User: The target is thioredoxin from Oscillatoriales.

Target sequence: MTANPIDLTTESFKSEVIESTDPVLVDFFAPWCGPCRVMNPLVATIAQDYAGVLKVAKLNVDDAPAIASQYKITAIPSLLVFRNGEVIEHLPGLISQAKLKERLQSLGLAPTALV

Starting antibody Fv: VH: EVKLHQSGAELVNPGASVKISCKAPGYTLTMNFVEWVKQRPGHGLEWIGEIFLLLEVTNYNEKFKDKATFTADTSSNTAYMQLSSLTSDDSAVYYCAKERYDYWGQGTTVTVSS VL: DIELTQSPSSMYASLGERVTITCKASQDVKKMLNWFQQKPGKSPKTLIYHASKLADGVPSRFSGSGSGQDYSLIISSLEFEDMGIYYCLQLEELPWTFGGGTKLELK

Computed backbone of the complex, before any changes:
Amino acid sequence: MTANPIDLTTESFKSEVIESTDPVLVDFFAPWCGPCRVMNPLVATIAQDYAGVLKVAKLNVDDAPAIASQYKITAIPSLLVFRNGEVIEHLPGLISQAKLKERLQSLGLAPTALV
Amino acid sequence: EVKLHQSGAELVNPGASVKISCKAPGYTLTMNFVEWVKQRPGHGLEWIGEIFLLLEVTNYNEKFKDKATFTADTSSNTAYMQLSSLTSDDSAVYYCAKERYDYWGQGTTVTVSS
Amino acid sequence: DIELTQSPSSMYASLGERVTITCKASQDVKKMLNWFQQKPGKSPKTLIYHASKLADGVPSRFSGSGSGQDYSLIISSLEFEDMGIYYCLQLEELPWTFGGGTKLELK
């Protein structure tokens, strides 16, 4: 069974992100964005590696502009980490897998294969 | 106003290779895909593939994956396309474009002789 | 591969006339569609990206619309300089694909 990023909508954002019992990594992206396209495999890898301890989701900012505005997304891609409905990390721009895992570890999150 | 600069026209023999350059004047291409497009007279436009310069992440149209090879030199802000084993079907104008196709190169004419 | 069918393949129109060119995709391209113009002997020039966003420096008489599989390029009042071939391009799914073109000629 593979763990894939969840595709968010405006309607599902509250239940999947705000009300989640797990921390949530949200990738704010647009399909027209080259760096977003490069980051897609990384986001998929994180979803696999952190299954069970971190929910990974994607939000197309063109489909949910109100949510993007609410969280002050001014550049894409942007990765936000939510815990208990609050943003605890904001990572704008293209990021390496190693750097992202380092930032997640600083928040107390580790891959499930190491748990 | 020149948005992307391509290398000059090429006249080559069948079986040879050519390497076309695409360079941005005054702005950085490193965080972008550069797109490569073929245009033959009367045949419209065909997408060859693309390269993300910083990481050299490539996507090739299946039709061209044995014909074209993409490379990049981020220090010179330049993308390259090499076309190999040239035949008369490869005679065309080749364009580069920045991702989303908001900037295009001026085109490079390749003519395969004999 | 996603096929793009442009209509008409060619047309004549008069100065000041409103011109509509259509592009039909073989599947939903989610507004990931560009329009560009190519004049004889010149490189392409992008007019519209993301179905409806006007590119920098493009006159406001150009506009784009559509969603799903059906897209249109509109020239509200044709000018002499608008002669050329118009292409659509989808950027939803690899490989990127182009429409066959619409040649616009002035009467």

The structures and binding outcomes discussed here are computed predictions, and none comes from an experiment.

Numbering each chain sequentially, what do VL M32T and VL L94I do in the first trial?

Model: Predicted affinity falls, so the starting design remains the template. VL Met32 rests against target Pro31 and Trp32, whereas the shorter threonine reaches only Pro31. VL His50 also leaves Trp32. New polar contacts with target Asp62 and Asp63 apparently fail to compensate. VL position 94 only grazes target Arg37 either way.

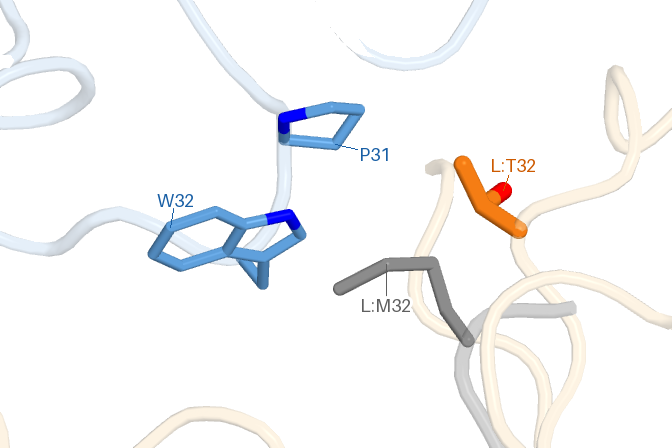
VL M32T beside target Pro31 and Trp32, with the old side chain gray, the new one orange and target residues blue. Each close-up shows one of several predicted models, with close polar atoms joined by dashes; the text counts only contacts that most of the models share.

User: What about VH V57I with VL Y49M?

Model: Predicted affinity rises, and this becomes the template. In CDR-H2, VH Val57 has no lasting target contact, but the slightly longer isoleucine reaches target Val38 in a helix. That hydrophobic contact is a plausible cause, though the mutations are not separated. VL framework position 49 makes no steady contact before or after.

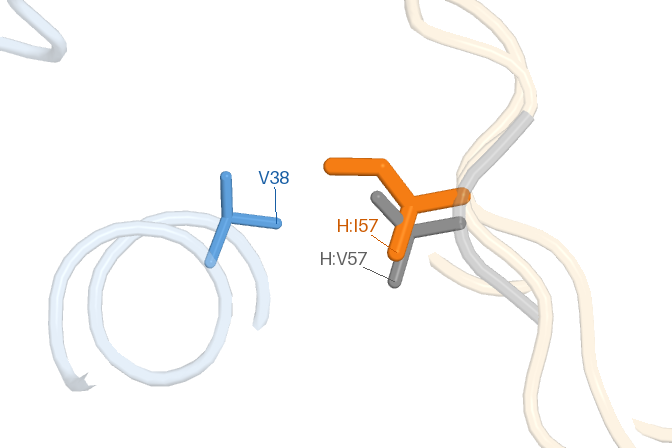
VH V57I with target Val38.

User: How does the template respond to VH E50Y and VL N34A?

Model: Predicted affinity falls sharply, and no reliable binding pose emerges. VH Glu50 forms a salt bridge with target Arg37, which a bulky, neutral tyrosine cannot reproduce. VL Asn34 has no steady contact in the template, making the lost charge pairing the likelier explanation. The template stays.

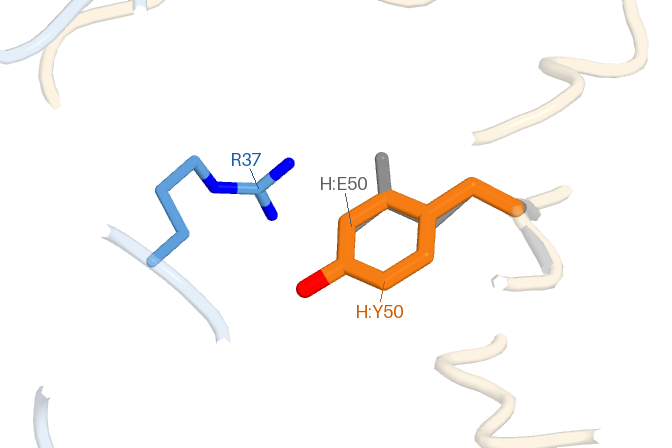
VH E50Y near target Arg37, with the variant laid onto the earlier pose.

User: Suppose we combine VH F33Y, VH R100F and VL L33F.

Model: Predicted affinity rises, and all three enter the template. In CDR-H3, VH Arg100 contacts only target Trp32, while phenylalanine also covers Cys33, Gly34 and Arg37. A neutral ring plausibly suits this surface better than a positive charge near Arg37. VH Tyr33 keeps its predecessor's contacts with target Gly34, Arg37 and Val38. VL Phe33 now brushes Trp32 and VL Met49 settles against it, although VH Glu99 loses its hydrogen bond to the Gly34 backbone. The credit cannot be assigned to one mutation.

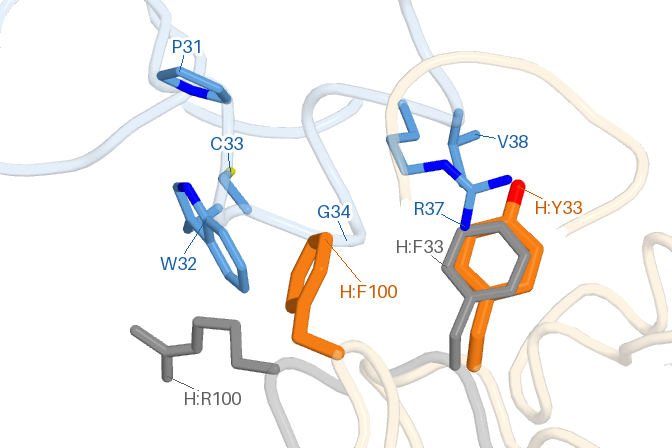
VH F33Y and R100F with target Pro31, Trp32, Cys33, Gly34, Arg37 and Val38.

User: And VH F52L together with VL M32I?

Model: There is a large fall in predicted affinity, with no dependable pose, so neither is kept. VH Phe52 lies across target Pro35, Val38 and Leu94, and VL Met32 across target Pro31 and Trp32. Both replacements remain hydrophobic, which suggests that shape and reach matter at one or both sites.

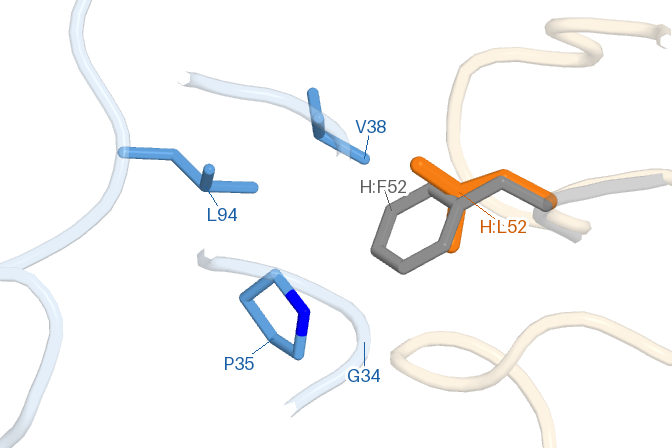
VH F52L near target Gly34, Pro35, Val38 and Leu94, with the variant placed on the earlier pose.

User: What happens with VH Y33I and VH L55Y?

Model: Predicted affinity again falls steeply, leaving the template unchanged. The complex cannot be modelled with confidence. Isoleucine may be unable to replace the flat VH Tyr33 ring over target Gly34, Arg37 and Val38. Alternatively, tyrosine may crowd the spot where VH Leu55 skims target Val38 and Leu94.

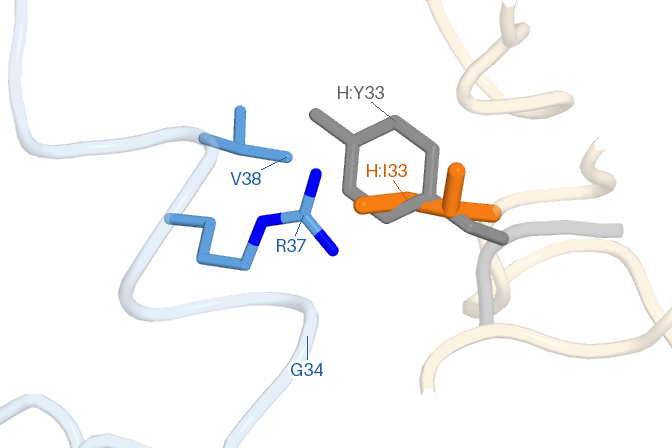
VH Y33I alongside target Gly34, Arg37 and Val38.

User: What if VH F100R restores the arginine, along with VL W96Y?

Model: Predicted affinity falls a long way, and the template stands. VH Arg100 holds only target Trp32, giving up Cys33, Gly34 and Arg37, and VL Met49 loses Trp32. VL Tyr96 hydrogen-bonds to Arg37 where tryptophan packs against it, and VH Glu99 regains its bond to Gly34. These polar gains seem a poor exchange for the packing.

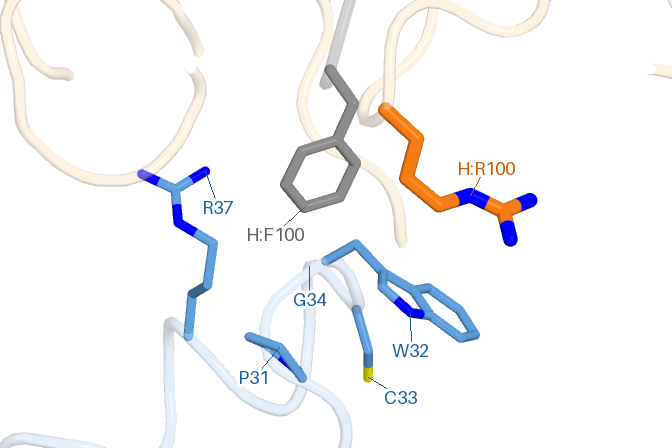
VH F100R with target Pro31 through Gly34 and Arg37.

User: How do VH T28D and VL N34V fare?

Model: They raise predicted affinity and join the template. By this stage VL Asn34 sits against target Trp32, and valine keeps that contact, perhaps offering the indole ring a better nonpolar neighbor. VH position 28 has no steady contact with either side chain, so the contacts alone do not settle the cause.

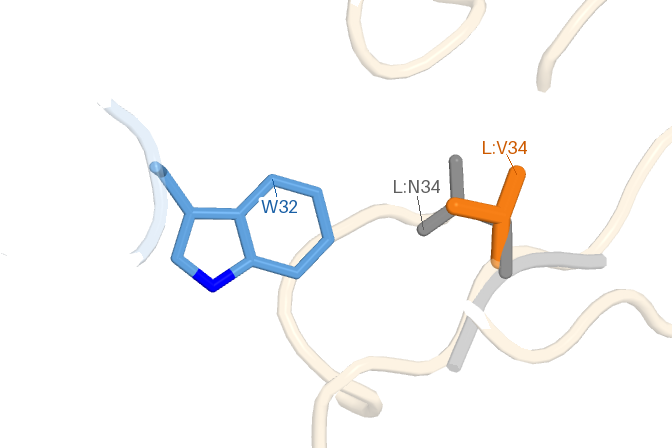
VL N34V next to target Trp32.

User: What comes of VH F100Y plus VL L91I?

Model: A large fall in predicted affinity, so both are dropped. VH Tyr100 still contacts target Trp32 and Cys33 and hydrogen-bonds to the Cys33 backbone, but it loses Gly34 and Arg37. The hydroxyl may pull the ring out of place. VL position 91 keeps touching Trp32, though isoleucine's different branching could also contribute.

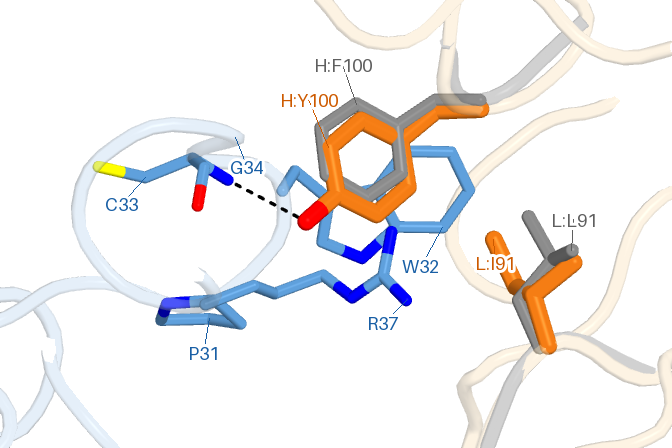
VH F100Y and VL L91I with target Pro31 through Gly34 and Arg37.

User: And VH F100S with VL L91M at those same positions?

Model: Predicted affinity falls heavily here too, and the template is retained. The small VH Ser100 just grazes target Trp32, while VL Met91 and VL Met49 both lack steady contact with it. The VH Glu99 bond to target Gly34 returns, but evidently cannot make up for a less enclosed tryptophan.

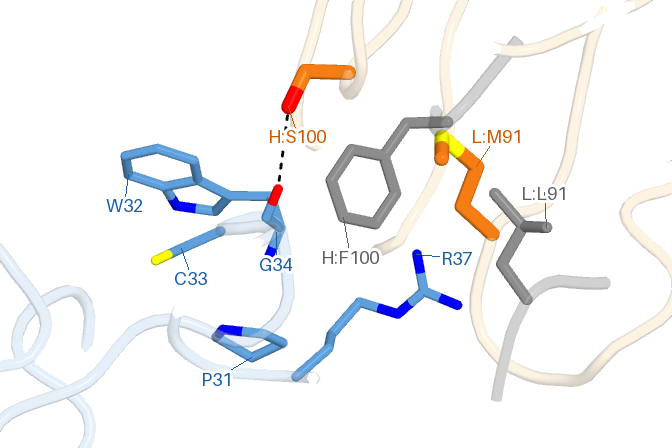
VH F100S and VL L91M around target Pro31 through Gly34 and Arg37.

User: What is the effect of VL V34Y and VL H50V?

Model: Predicted affinity falls markedly, so neither carries forward. VL Val34 and VL His50 both pack against target Trp32 in the template, and the histidine also hydrogen-bonds to it. Neither replacement holds a contact. VL Met32 loses Trp32 as well, and VH Phe100 slips off target Gly34 and Arg37, suggesting a wider disturbance of the fit.

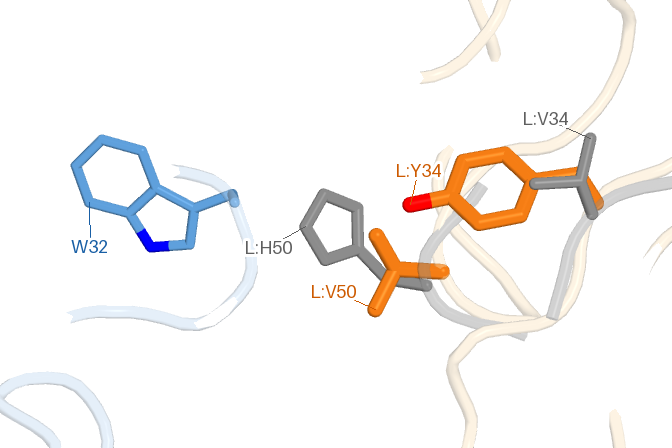
VL H50V and V34Y beside target Trp32.

User: Take VH F100M and VL L94F next.

Model: The pair brings a steep fall in predicted affinity and is set aside. VH Met100 is hydrophobic but contacts only target Trp32, which VL Met32, Val34 and Met49 all lose. VH Glu99 recovers its bond to target Gly34, and VL Phe94 skims target Arg37 as leucine does. A flexible chain seems a poor substitute for the phenyl ring.

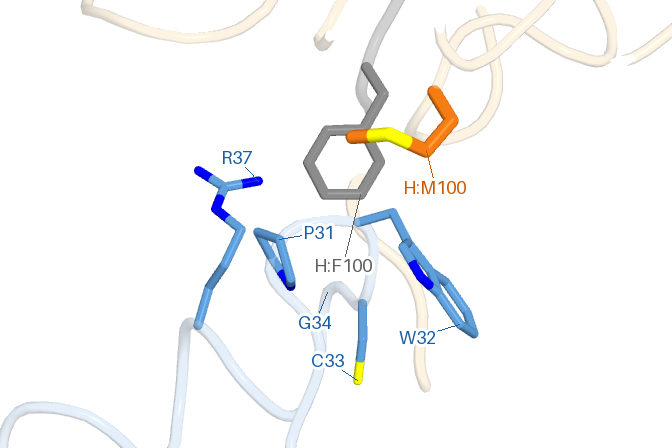
VH F100M with target Pro31 through Gly34 and Arg37.

User: What about VH E35L and VH L55S?

Model: Predicted affinity falls, and the template stays. VH Glu35 lightly touches target Arg37, and VH Leu55 lightly touches target Val38 and Leu94. These contacts vanish, as does that of VH Ile57 with Val38. Removing either an acid near the arginine or a nonpolar neighbor of the hydrophobic patch could be responsible.

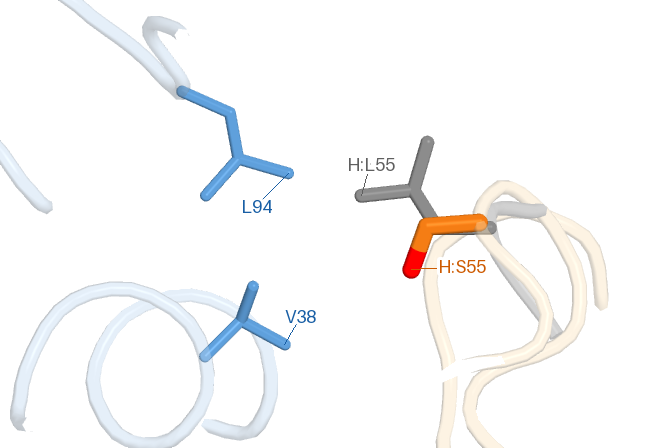
VH L55S near target Val38 and Leu94.

User: How does a trial of VH F52M, VH L55K and VL K31N turn out?

Model: Predicted affinity falls sharply, no trustworthy pose is found, and none is adopted. The VH mutations remove the ring covering target Pro35, Val38 and Leu94 and put a charge beside that nonpolar patch. Either could be costly. VL Lys31 only brushes target Trp32, so it is a less obvious suspect.

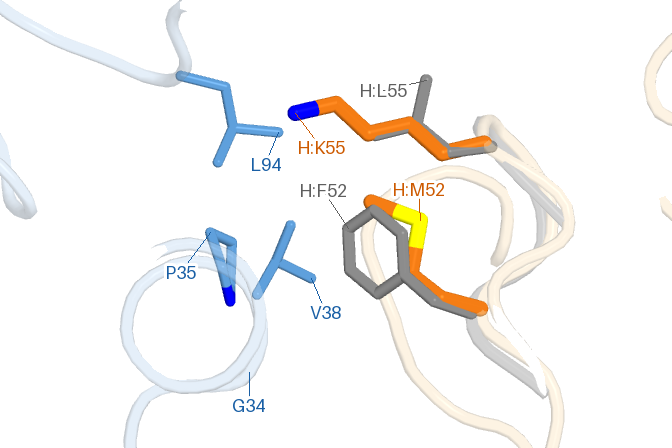
VH F52M and L55K near target Gly34, Pro35, Val38 and Leu94, with the variant overlaid on the earlier pose.

User: And VH I57V, VL F33L and VL V34T?

Model: The fall in predicted affinity is large, so the template holds. VH Val57 no longer reaches target Val38, and VL Leu33, Thr34 and Met49 all lose target Trp32. VH Phe100 also leaves target Gly34. Small reductions in size or hydrophobicity appear to loosen both patches.

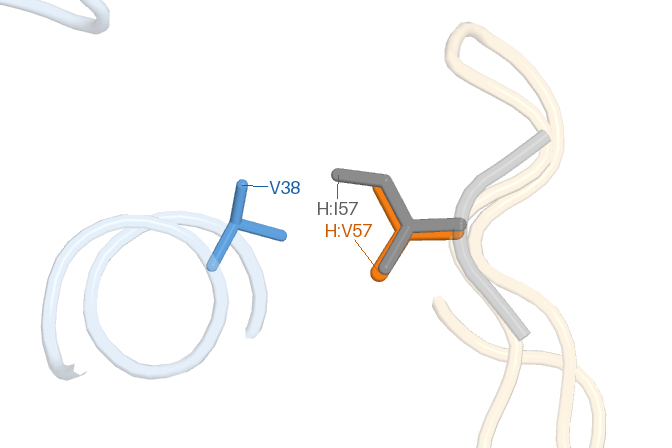
VH I57V beside target Val38.

User: What do VH Y33F and VH F100G do?

Model: Predicted affinity falls, and neither is kept. VH Phe33 preserves the contacts with target Gly34, Arg37 and Val38, but VH Gly100 makes no steady contact. VL Val34 and Met49 lose target Trp32, while the VH Glu99 bond to Gly34 reappears. The contacts do not explain why this pair costs less than the other trials replacing VH Phe100.

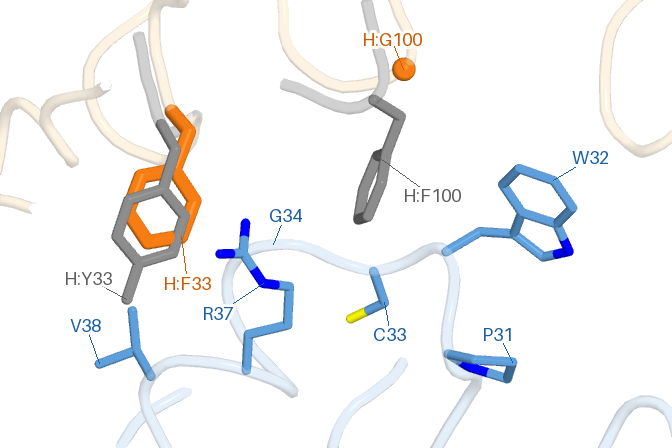
VH Y33F and F100G with target Pro31 through Gly34, Arg37 and Val38.

User: Which design is best overall, and what does this target want?

Model: The best carries VH T28D, F33Y, V57I and R100F with VL L33F, N34V and Y49M. Its predicted affinity is far above that of the start, and its interface is modelled confidently.

Final design: VH: EVKLHQSGAELVNPGASVKISCKAPGYDLTMNYVEWVKQRPGHGLEWIGEIFLLLEITNYNEKFKDKATFTADTSSNTAYMQLSSLTSDDSAVYYCAKEFYDYWGQGTTVTVSS VL: DIELTQSPSSMYASLGERVTITCKASQDVKKMFVWFQQKPGKSPKTLIMHASKLADGVPSRFSGSGSGQDYSLIISSLEFEDMGIYYCLQLEELPWTFGGGTKLELK

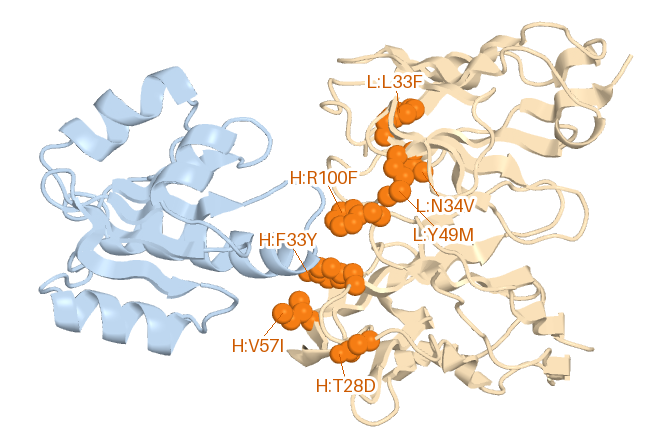
The whole final complex, with the target pale blue, the binder pale orange and side chains that differ from the start as orange spheres.

The predictions favor enclosing target Trp32, which lies in a loop, with the nonpolar VL Met32, Val34, Met49 and Leu91, plus a hydrogen bond from VL His50. They favor phenylalanine at VH 100, the only residue tried there that spans target Trp32, Cys33, Gly34 and Arg37.

Along the target helix, they favor an aromatic ring at VH 33 and an acid at VH 50 to pair with Arg37, with VL Trp96 packed alongside. The patch of target Pro35, Val38 and Leu94 is best covered by hydrophobic VH Met31, Phe52 and Ile57, with VH Leu55 at its edge.

Since every trial combines mutations, these preferences are inferences. The predictions argue against removing the rings at VH 33, 52 and 100, breaking the salt bridge, placing polar side chains at the hydrophobic patch, or trading packing around target Trp32 for extra hydrogen bonds.